# A minibinder against a bacterial HIT domain

Our target was a bacterial HIT domain-containing protein: MTDERDCIFCQIAAGNFQTPFLVETDSVVAFDDVAPQAPTHVLIVPKRHLTSIAALTREHDALLGEILEAANEIATQRGIDDAGFRLLTNVGPDAGQTVFHLHWHLLGGRPLSALA

We started from this 94-residue minibinder: MKTISKKDLDAILNELAKDPKKLSKKKIEKVVKKVLKERKSPLSKKEIAVLVDFLAKYPRLFAFMIKEAGGKPVSVSPSFKYFLAGSKQFQKNQ

Folding the sequences together gives this model.
């Protein structure tokens, strides 16, 4: 059985792919999605392997704060803070989660389509 | 520096997946050279060597992607697009 930490997002967050990071803290990285669905499509990813928000407890409050701060910082850098942006994370296959390492999508830079 | 195409990387990974145990750098190089020759790849000797180096660094990630693909071609793995992008970045940085 492969270790959960062998997953692609663990490898990216560890710097193993030389991904250009928009934000990097001790706990969080943010980078452009390789197949963007909007002019701004950024992934915000904890360095820790957590499957989804279903794995979170109150011990992760600081991590969530860092994720939200990164989202706002990037939104300002990209000039989408006034026009608006969408921040979302998917839990499970019905929501469209295909990589089972917690990640948030920051989308903006155009009018976005309906949620579902 | 030319980088590996999606189709050629997919072909290489699927050939490697036929015998996924103990992927030595030598075995990876042999498979890469064979597949790219058969597919008439435009990559040079140097570009091939860089690709082999990249592929040899992540054997456990490769195993993870095989598992994600569930018996289908490795490009079906949701991790493949990030792996492909990583290979291109590695090649570009050489």
């Amino acid at each position: 059985m492969t270790d959960e930490r062998d997953c692609i997002f663990c490898q990216i967050a560890a710097g193993n792919f030389q991904t250009p990071f928009l934000v990097e803290t001790d706990s969080v990285v943010a980078f452009d999605d390789v197949a963007p669905q909007a002019p701004t499509h950024v992934l915000i990813v904890p360095k820790r392997h957590l499957t989804s928000i279903a794995a979170l407890t109150r011990e992760h409050d600081a991590l969530l704060g860092e994720i939200l701060e990164a989202a706002n910082e990037i939104a300002t850098q990209r000039g989408i803070d006034d026009a608006g942006f969408r921040l979302l994370t998917n839990v499970g296959p019905d929501a469209g989660q295909t990589v089972f390492h917690l990640h948030w999508h920051l989308l903006g830079g155009r009018p976005l389509s309906a949620l579902a | 520096m030319k980088t590996i195409s999606k189709k050629d990387l997919d072909a290489i990974l699927n050939e490697l997946a036929k015998d996924p145990k103990k992927l030595s750098k030598k075995k990876i190089e042999k498979v890469v050279k064979k597949v790219l020759k058969e597919r008439k790849s435009p990559l040079s000797k140097k570009e091939i060597a860089v690709l082999v180096d990249f592929l040899a660094k992540y054997p456990r990630l490769f195993a993870f992607m095989i598992k994600e693909a569930g018996g289908k071609p490795v490009s079906v793995s949701p991790s493949f697009k990030y792996f492909l992008a990583g290979s291109k970045q590695f090649q570009k940085n050489q």

Let me take you around the site. The target offered hydrophobic side chains at Ile8, Phe9 and Ile12 in a helix, Leu43 on a strand, and Phe17 and Val34 in loops. Acidic Asp3 and Asp6 lay near its N terminus, while Asn16, Gln18 and Thr98 supplied polar loop surfaces. The binder met these mainly with helices 4 and 5 and the neighbouring loops.

Every structure and binding effect here came from computation, so please take none as an experimental result. Each variant was compared with the baseline, the best design up to that point.

## The binder loops and their neighbours

With Tyr58Leu/Lys81Ile, the binder was predicted to bind far less avidly. Its loop residue Tyr58 had rested against target Asn16 and Phe17 and hydrogen-bonded to the Asn16 backbone, while Lys81 in helix 5 had touched target Val34. The variant could not be placed reliably, so I could not tell which swap did the damage.

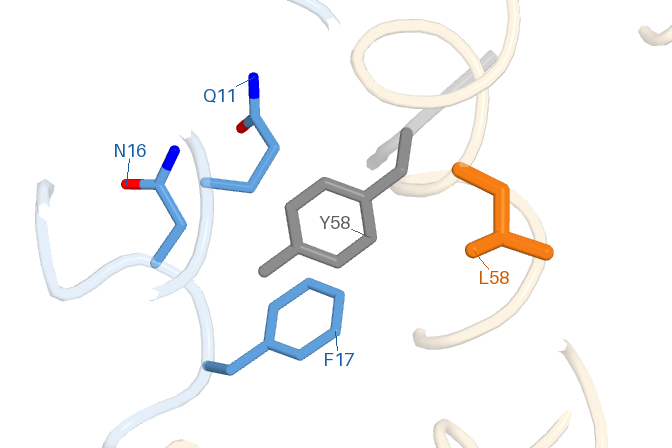
Tyr58Leu overlaid on the earlier pose near target Gln11, Asn16 and Phe17, with the old side chain gray, the new one orange and target residues blue. Here and below, any dashes link polar atoms that lie close in one sampled model; the text goes by what most predictions agree on, which may be fewer bonds.

When Tyr58Ser/Leu61Gln was applied, predicted binding went down sharply. Binder Leu61, in helix 4, had leaned on target Ile8. No dependable pose emerged, but trading both an aromatic ring and a leucine for polar groups plausibly left the hydrophobic surface poorly covered.

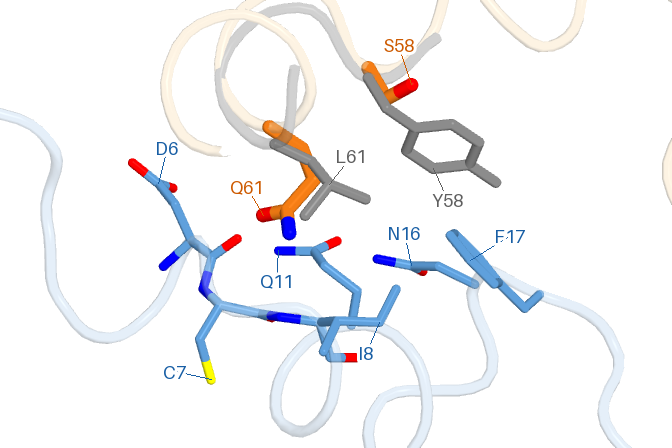
Tyr58Ser/Leu61Gln overlaid on the earlier pose, near target Ile8, Gln11, Asn16 and Phe17.

For Val76Thr, the computed call was improved binding, and this became the baseline. The swap replaced a methyl with a hydroxyl in a binder loop. Neither residue kept up any contact with the target, so the contacts did not explain the gain.

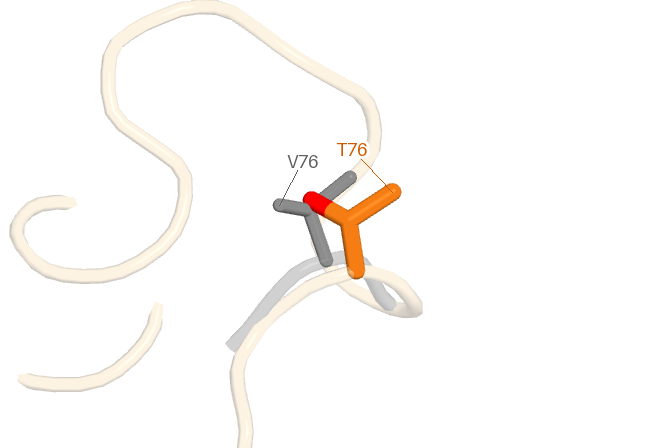
Val76Thr, with no target residue near enough to draw.

## Helix 5 and the loop before it

The binder was next changed by Pro78His/Ala85Gly, and a large predicted impairment followed. Its loop residue Pro78 had sat against target Thr98, and Ala85 in helix 5 against target Val34. The new pose was uncertain. Losing a rigid proline and putting glycine into a helix could each have loosened this segment.

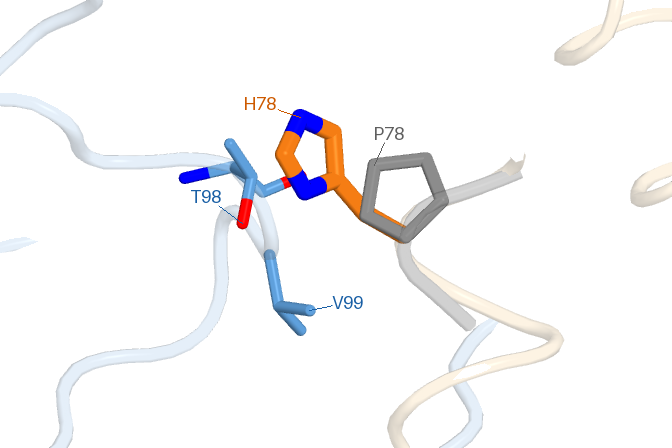
Pro78His overlaid on the earlier pose, beside target Thr98 and Val99.

With Tyr82Leu/Gln89Ala, the binder was expected to hold the target far less tightly. In the baseline, Tyr82 reached from helix 5 to target Ile8, Phe9, Ile12, Val34 and Leu43, and hydrogen-bonded to Asp33. Further along that helix, Gln89 met target Gln18. The variant gave no trustworthy pose, though I suspected that the shorter side chains could not span the same surfaces.

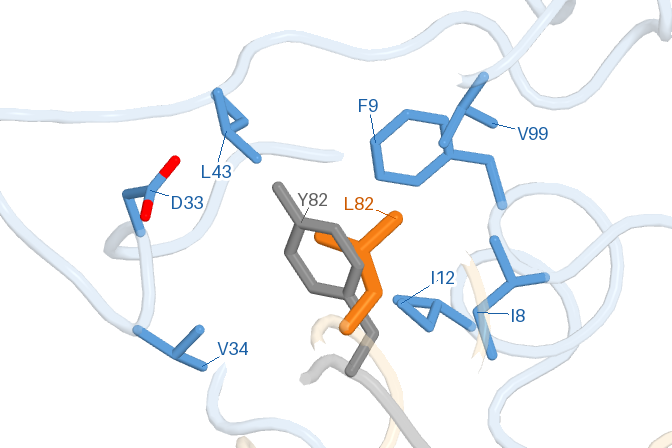
Tyr82Leu among target Ile8, Phe9, Ile12, Asp33, Val34 and Leu43.

Once Ala85Tyr/Gln89Asp was introduced, modelled binding fell steeply. The binder's new Tyr85 still touched target Val34, but Asp89 lost hold of target Gln18. Binder Phe54 and Asn93 also came away from target Phe17 and Gln18, respectively, suggesting a disturbance that spread beyond the swapped positions.

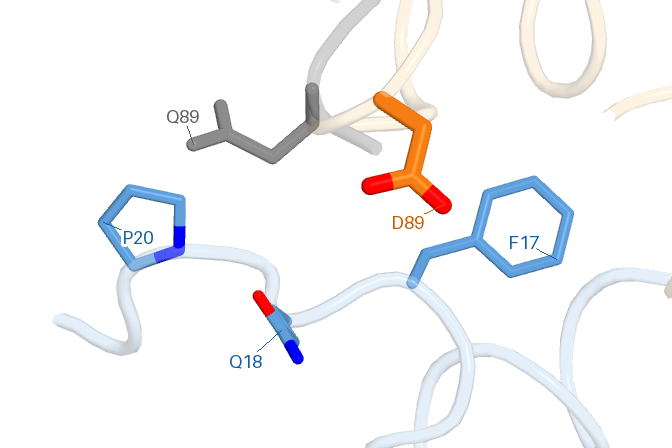
Gln89Asp with target Phe17, Gln18 and Pro20.

## The acidic edge and the aromatic contacts

The call on Arg60Leu/Phe83Met was much weaker predicted binding. In this baseline, Arg60 of helix 4 formed a salt bridge with target Asp3, while lying against the like-charged target Arg5. Leucine touched target Asp6 but had no charge to offer. In helix 5, Met83 kept the contact with target Phe17, though without an aromatic ring. Either change could have mattered.

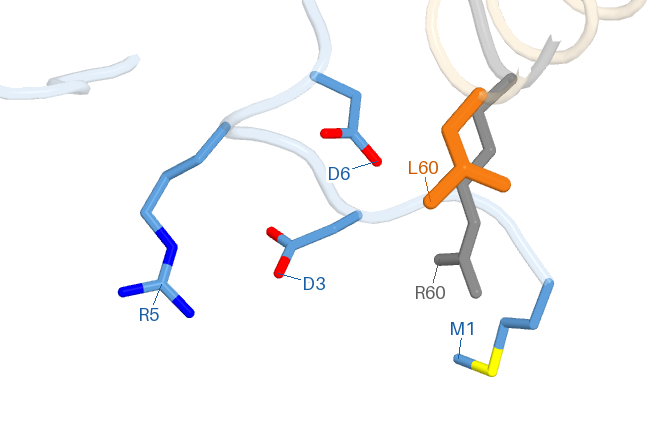
Arg60Leu beside target Met1, Asp3, Arg5 and Asp6.

Then came Arg60Leu/Lys81Ala, and what followed was a severe loss of computed affinity. This time binder Leu60 lay against target Arg5, and Ala81 only grazed target Val34. Removing the repulsion between the arginines apparently did not make up for the missing salt bridge and thinner packing.

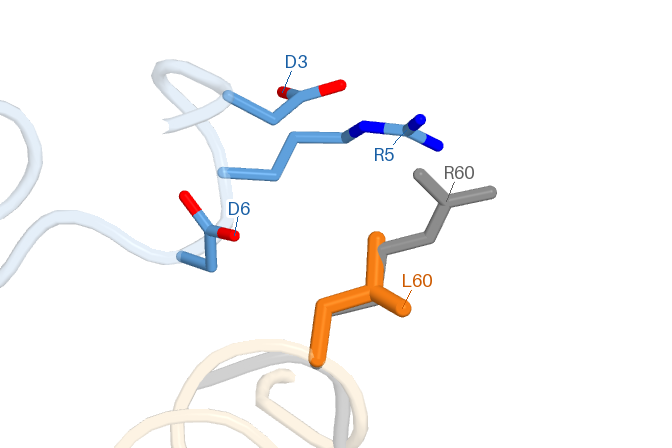
Arg60Leu with target Asp3, Arg5 and Asp6.

With Tyr82Arg/Phe83Leu, the binder was modelled as binding far less avidly. Its two adjacent rings had covered the target's Ile8 patch and Phe17. No reliable complex remained to inspect, but placing a charged arginine among hydrophobic side chains seemed a likely cost.

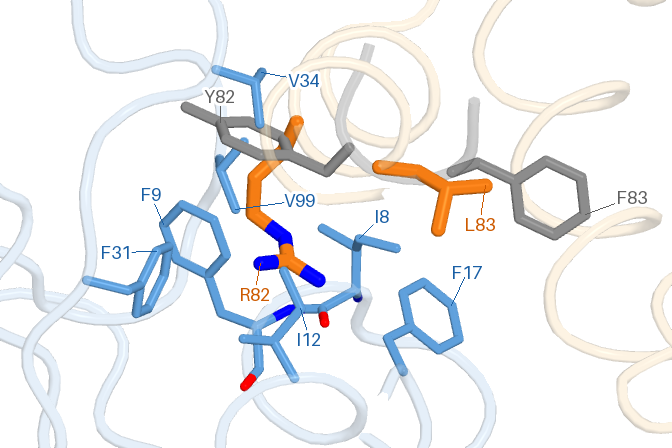
Tyr82Arg/Phe83Leu overlaid on the earlier pose, among target Ile8, Phe9, Ile12, Phe17 and Val34.

When Lys26Glu/Tyr58Phe was applied, predicted binding went up, and both swaps joined Val76Thr in the baseline. Binder Phe58 gave up the backbone hydrogen bond but lay against target Asn16 as well as Phe17, suggesting that the hydroxyl was dispensable. Position 26, in binder helix 2, had no lasting target contact with either charge. Because the swaps came together, neither could take sole credit.

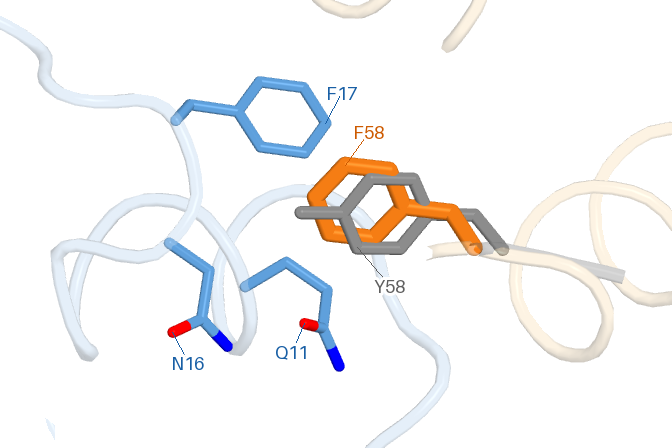
Tyr58Phe beside target Gln11, Asn16 and Phe17.

## Along the face of helix 5

For Gln89Phe, the computed verdict was greatly weakened binding. Binder Gln89 had rested on target Gln18 and Pro20, whereas phenylalanine found no steady partner. Binder Asn93 also lost its hydrogen bond to Gln18, and Arg60 shifted from target Asp6 toward Asp3 and Arg5. I inferred that this partly polar edge suited a flexible amide better than a bulky ring.

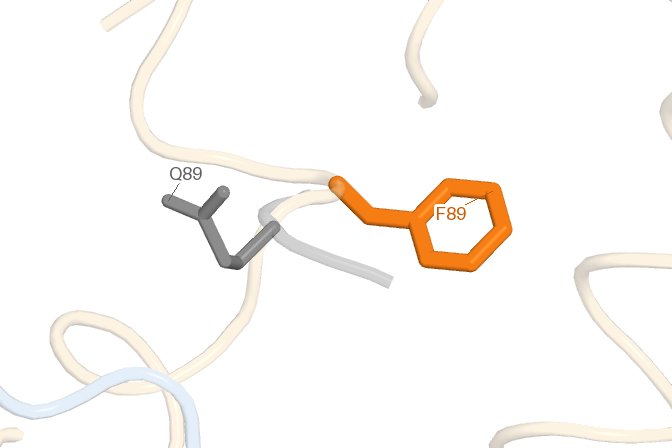
Gln89Phe, with the old binder overlaid on the new pose and no target residue near enough to draw.

The binder was then changed by Ala85Glu, with essentially no net effect on predicted binding, so the baseline stayed. Glutamate touched target Val34 as alanine had, although binder Gln89 lost its packing against target Gln18. Position 85 seemed to have room for a longer, charged side chain.

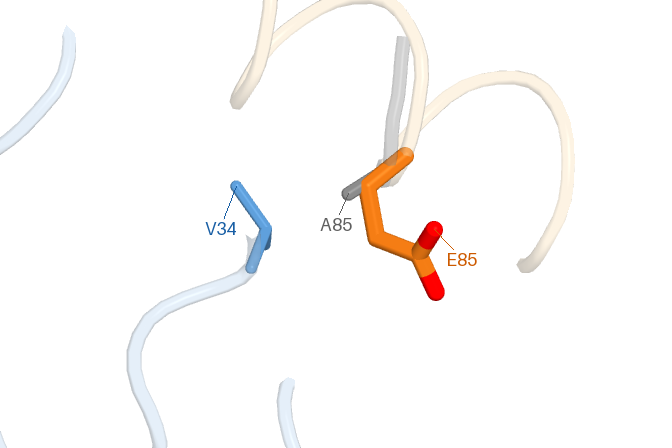
Ala85Glu next to target Val34.

With Ser79Arg, the binder was expected to bind much more weakly. Arginine kept serine's contact with target Ile8 and added a hydrogen bond to the backbone of target Thr98. Binder Phe90 picked up target Phe17, while Arg60 again left target Asp6 for Asp3 and Arg5. The added contacts did not explain the loss; perhaps the extra bulk changed how the helix sat.

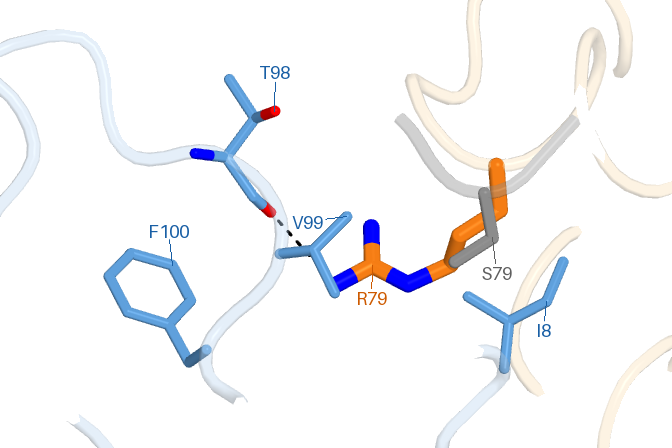
Ser79Arg with target Ile8, Thr98, Val99 and Phe100.

When Lys67Tyr/Tyr82Ile went in, modelled binding dropped a long way. Binder Ile82 still reached target Ile8 and Phe9, but no longer Ile12, Val34 or Leu43. In helix 4, position 67 lost a glancing touch with target Thr2, and Arg60 made the same shift as before. The smaller hydrophobic footprint seemed the likelier cause, although it was not tested alone.

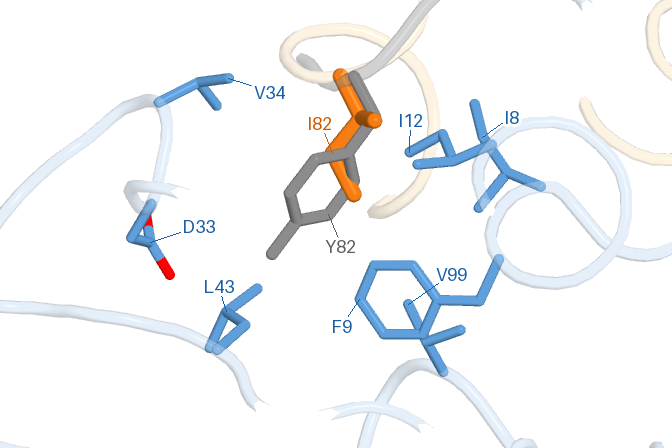
Tyr82Ile among target Ile8, Phe9, Ile12, Val34 and Leu43.

## The N termini and the borders of the hydrophobic patch

On Thr3Ser/Ile4Val, the call was stronger predicted binding, and both swaps entered the baseline. Each trimmed a carbon from the binder's N-terminal loop, where neither position engaged the target steadily before or after. Binder Phe64 gained a contact with target Glu4, but how the swaps helped remained unclear.

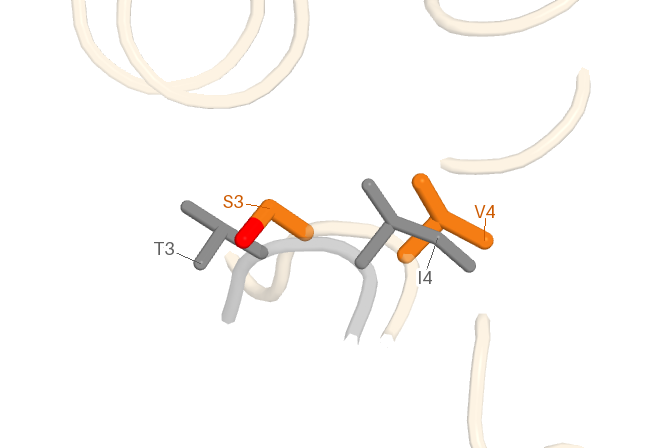
Thr3Ser/Ile4Val, with no target residue close enough to show.

The next change was Ser79Tyr/Gln89Ala, and a predicted impairment followed. Binder Tyr79 extended beyond target Ile8 to Cys7 and Val99, and hydrogen-bonded to the Asp6 backbone. However, binder Ala89 only brushed target Phe17 and Gln18, Phe64 lost target Glu4 and Cys7, and Arg60 moved from target Asp6 to Asp3, near the like charge of Arg5. The losses apparently outweighed the local gains.

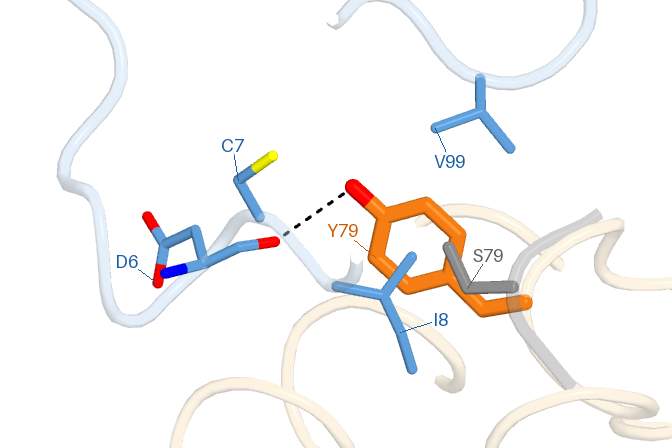
Ser79Tyr beside target Asp6, Cys7, Ile8 and Val99.

With Lys81Pro, the binder was predicted to bind far less avidly. Its Lys81 had lain against target Val34, and the variant had no well-defined pose. Proline lacks the backbone hydrogen-bond donor that helices use and restricts the backbone's shape, so it may have distorted helix 5 right beside Tyr82.

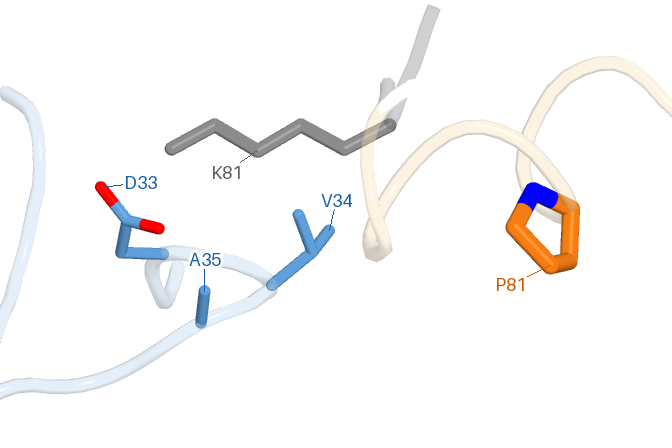
Lys81Pro overlaid on the earlier pose, near target Asp33, Val34 and Ala35.

When Arg60Lys/Phe83Leu was applied, computed binding went down markedly. Binder Arg60 had formed a salt bridge with target Asp6, which lysine scarcely reached. Binder Leu83 still met target Phe17, while Phe58 gained target Gln11 and Phe64 lost target Glu4. Keeping the charge at one position and hydrophobicity at the other was not enough, which suggested that shape mattered at one or both.

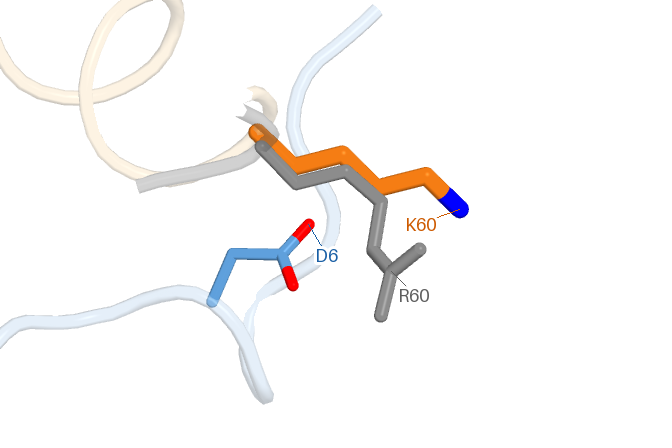
Arg60Lys beside target Asp6.

## The whole interface

The best design carried Thr3Ser/Ile4Val/Lys26Glu/Tyr58Phe/Val76Thr. It was predicted to bind far better than the starting design, with a confidently modelled interface.

Here was its sequence: MKSVSKKDLDAILNELAKDPKKLSKEKIEKVVKKVLKERKSPLSKKEIAVLVDFLAKFPRLFAFMIKEAGGKPVSTSPSFKYFLAGSKQFQKNQ

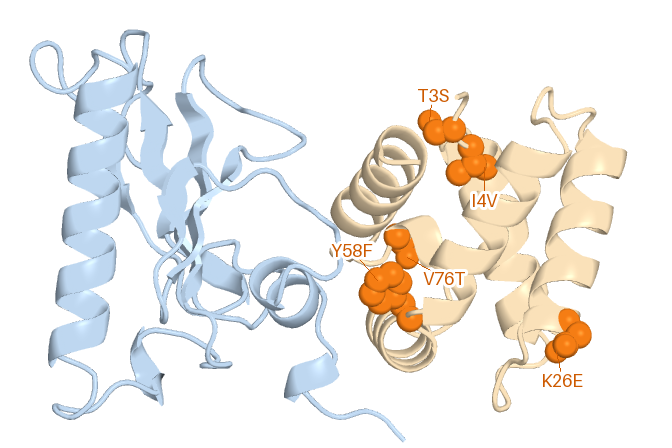
The final complex, with the target pale blue, the binder pale orange and the side chains that differ from the start as orange spheres.

So what did this target want? The predictions favored an aromatic core on the binder. Tyr82 spanned target Ile8, Phe9, Ile12, Val34 and Leu43 and hydrogen-bonded to Asp33, while binder Phe54, Phe58 and Phe83 gathered around target Phe17. In helix 4, they favored hydrophobic Leu61 by target Ile8, Phe64 along the target's N terminus, and arginine at 60 facing its aspartates. Much of that evidence came from paired swaps, and Phe54 and Phe64 were never varied.

Around that core, the favored binder kept Pro78 against target Thr98, a small Ser79 by target Ile8, Lys81 on target Val34, and the amides of Gln89 and Asn93 by target Gln18. Position 85 accepted either alanine or glutamate. The predicted gains came with swaps that preserved the core, mostly at positions away from the target. What the predictions advised avoiding was replacing the core rings with non-aromatic side chains, or putting bulk at 79, proline at 81 or phenylalanine at 89.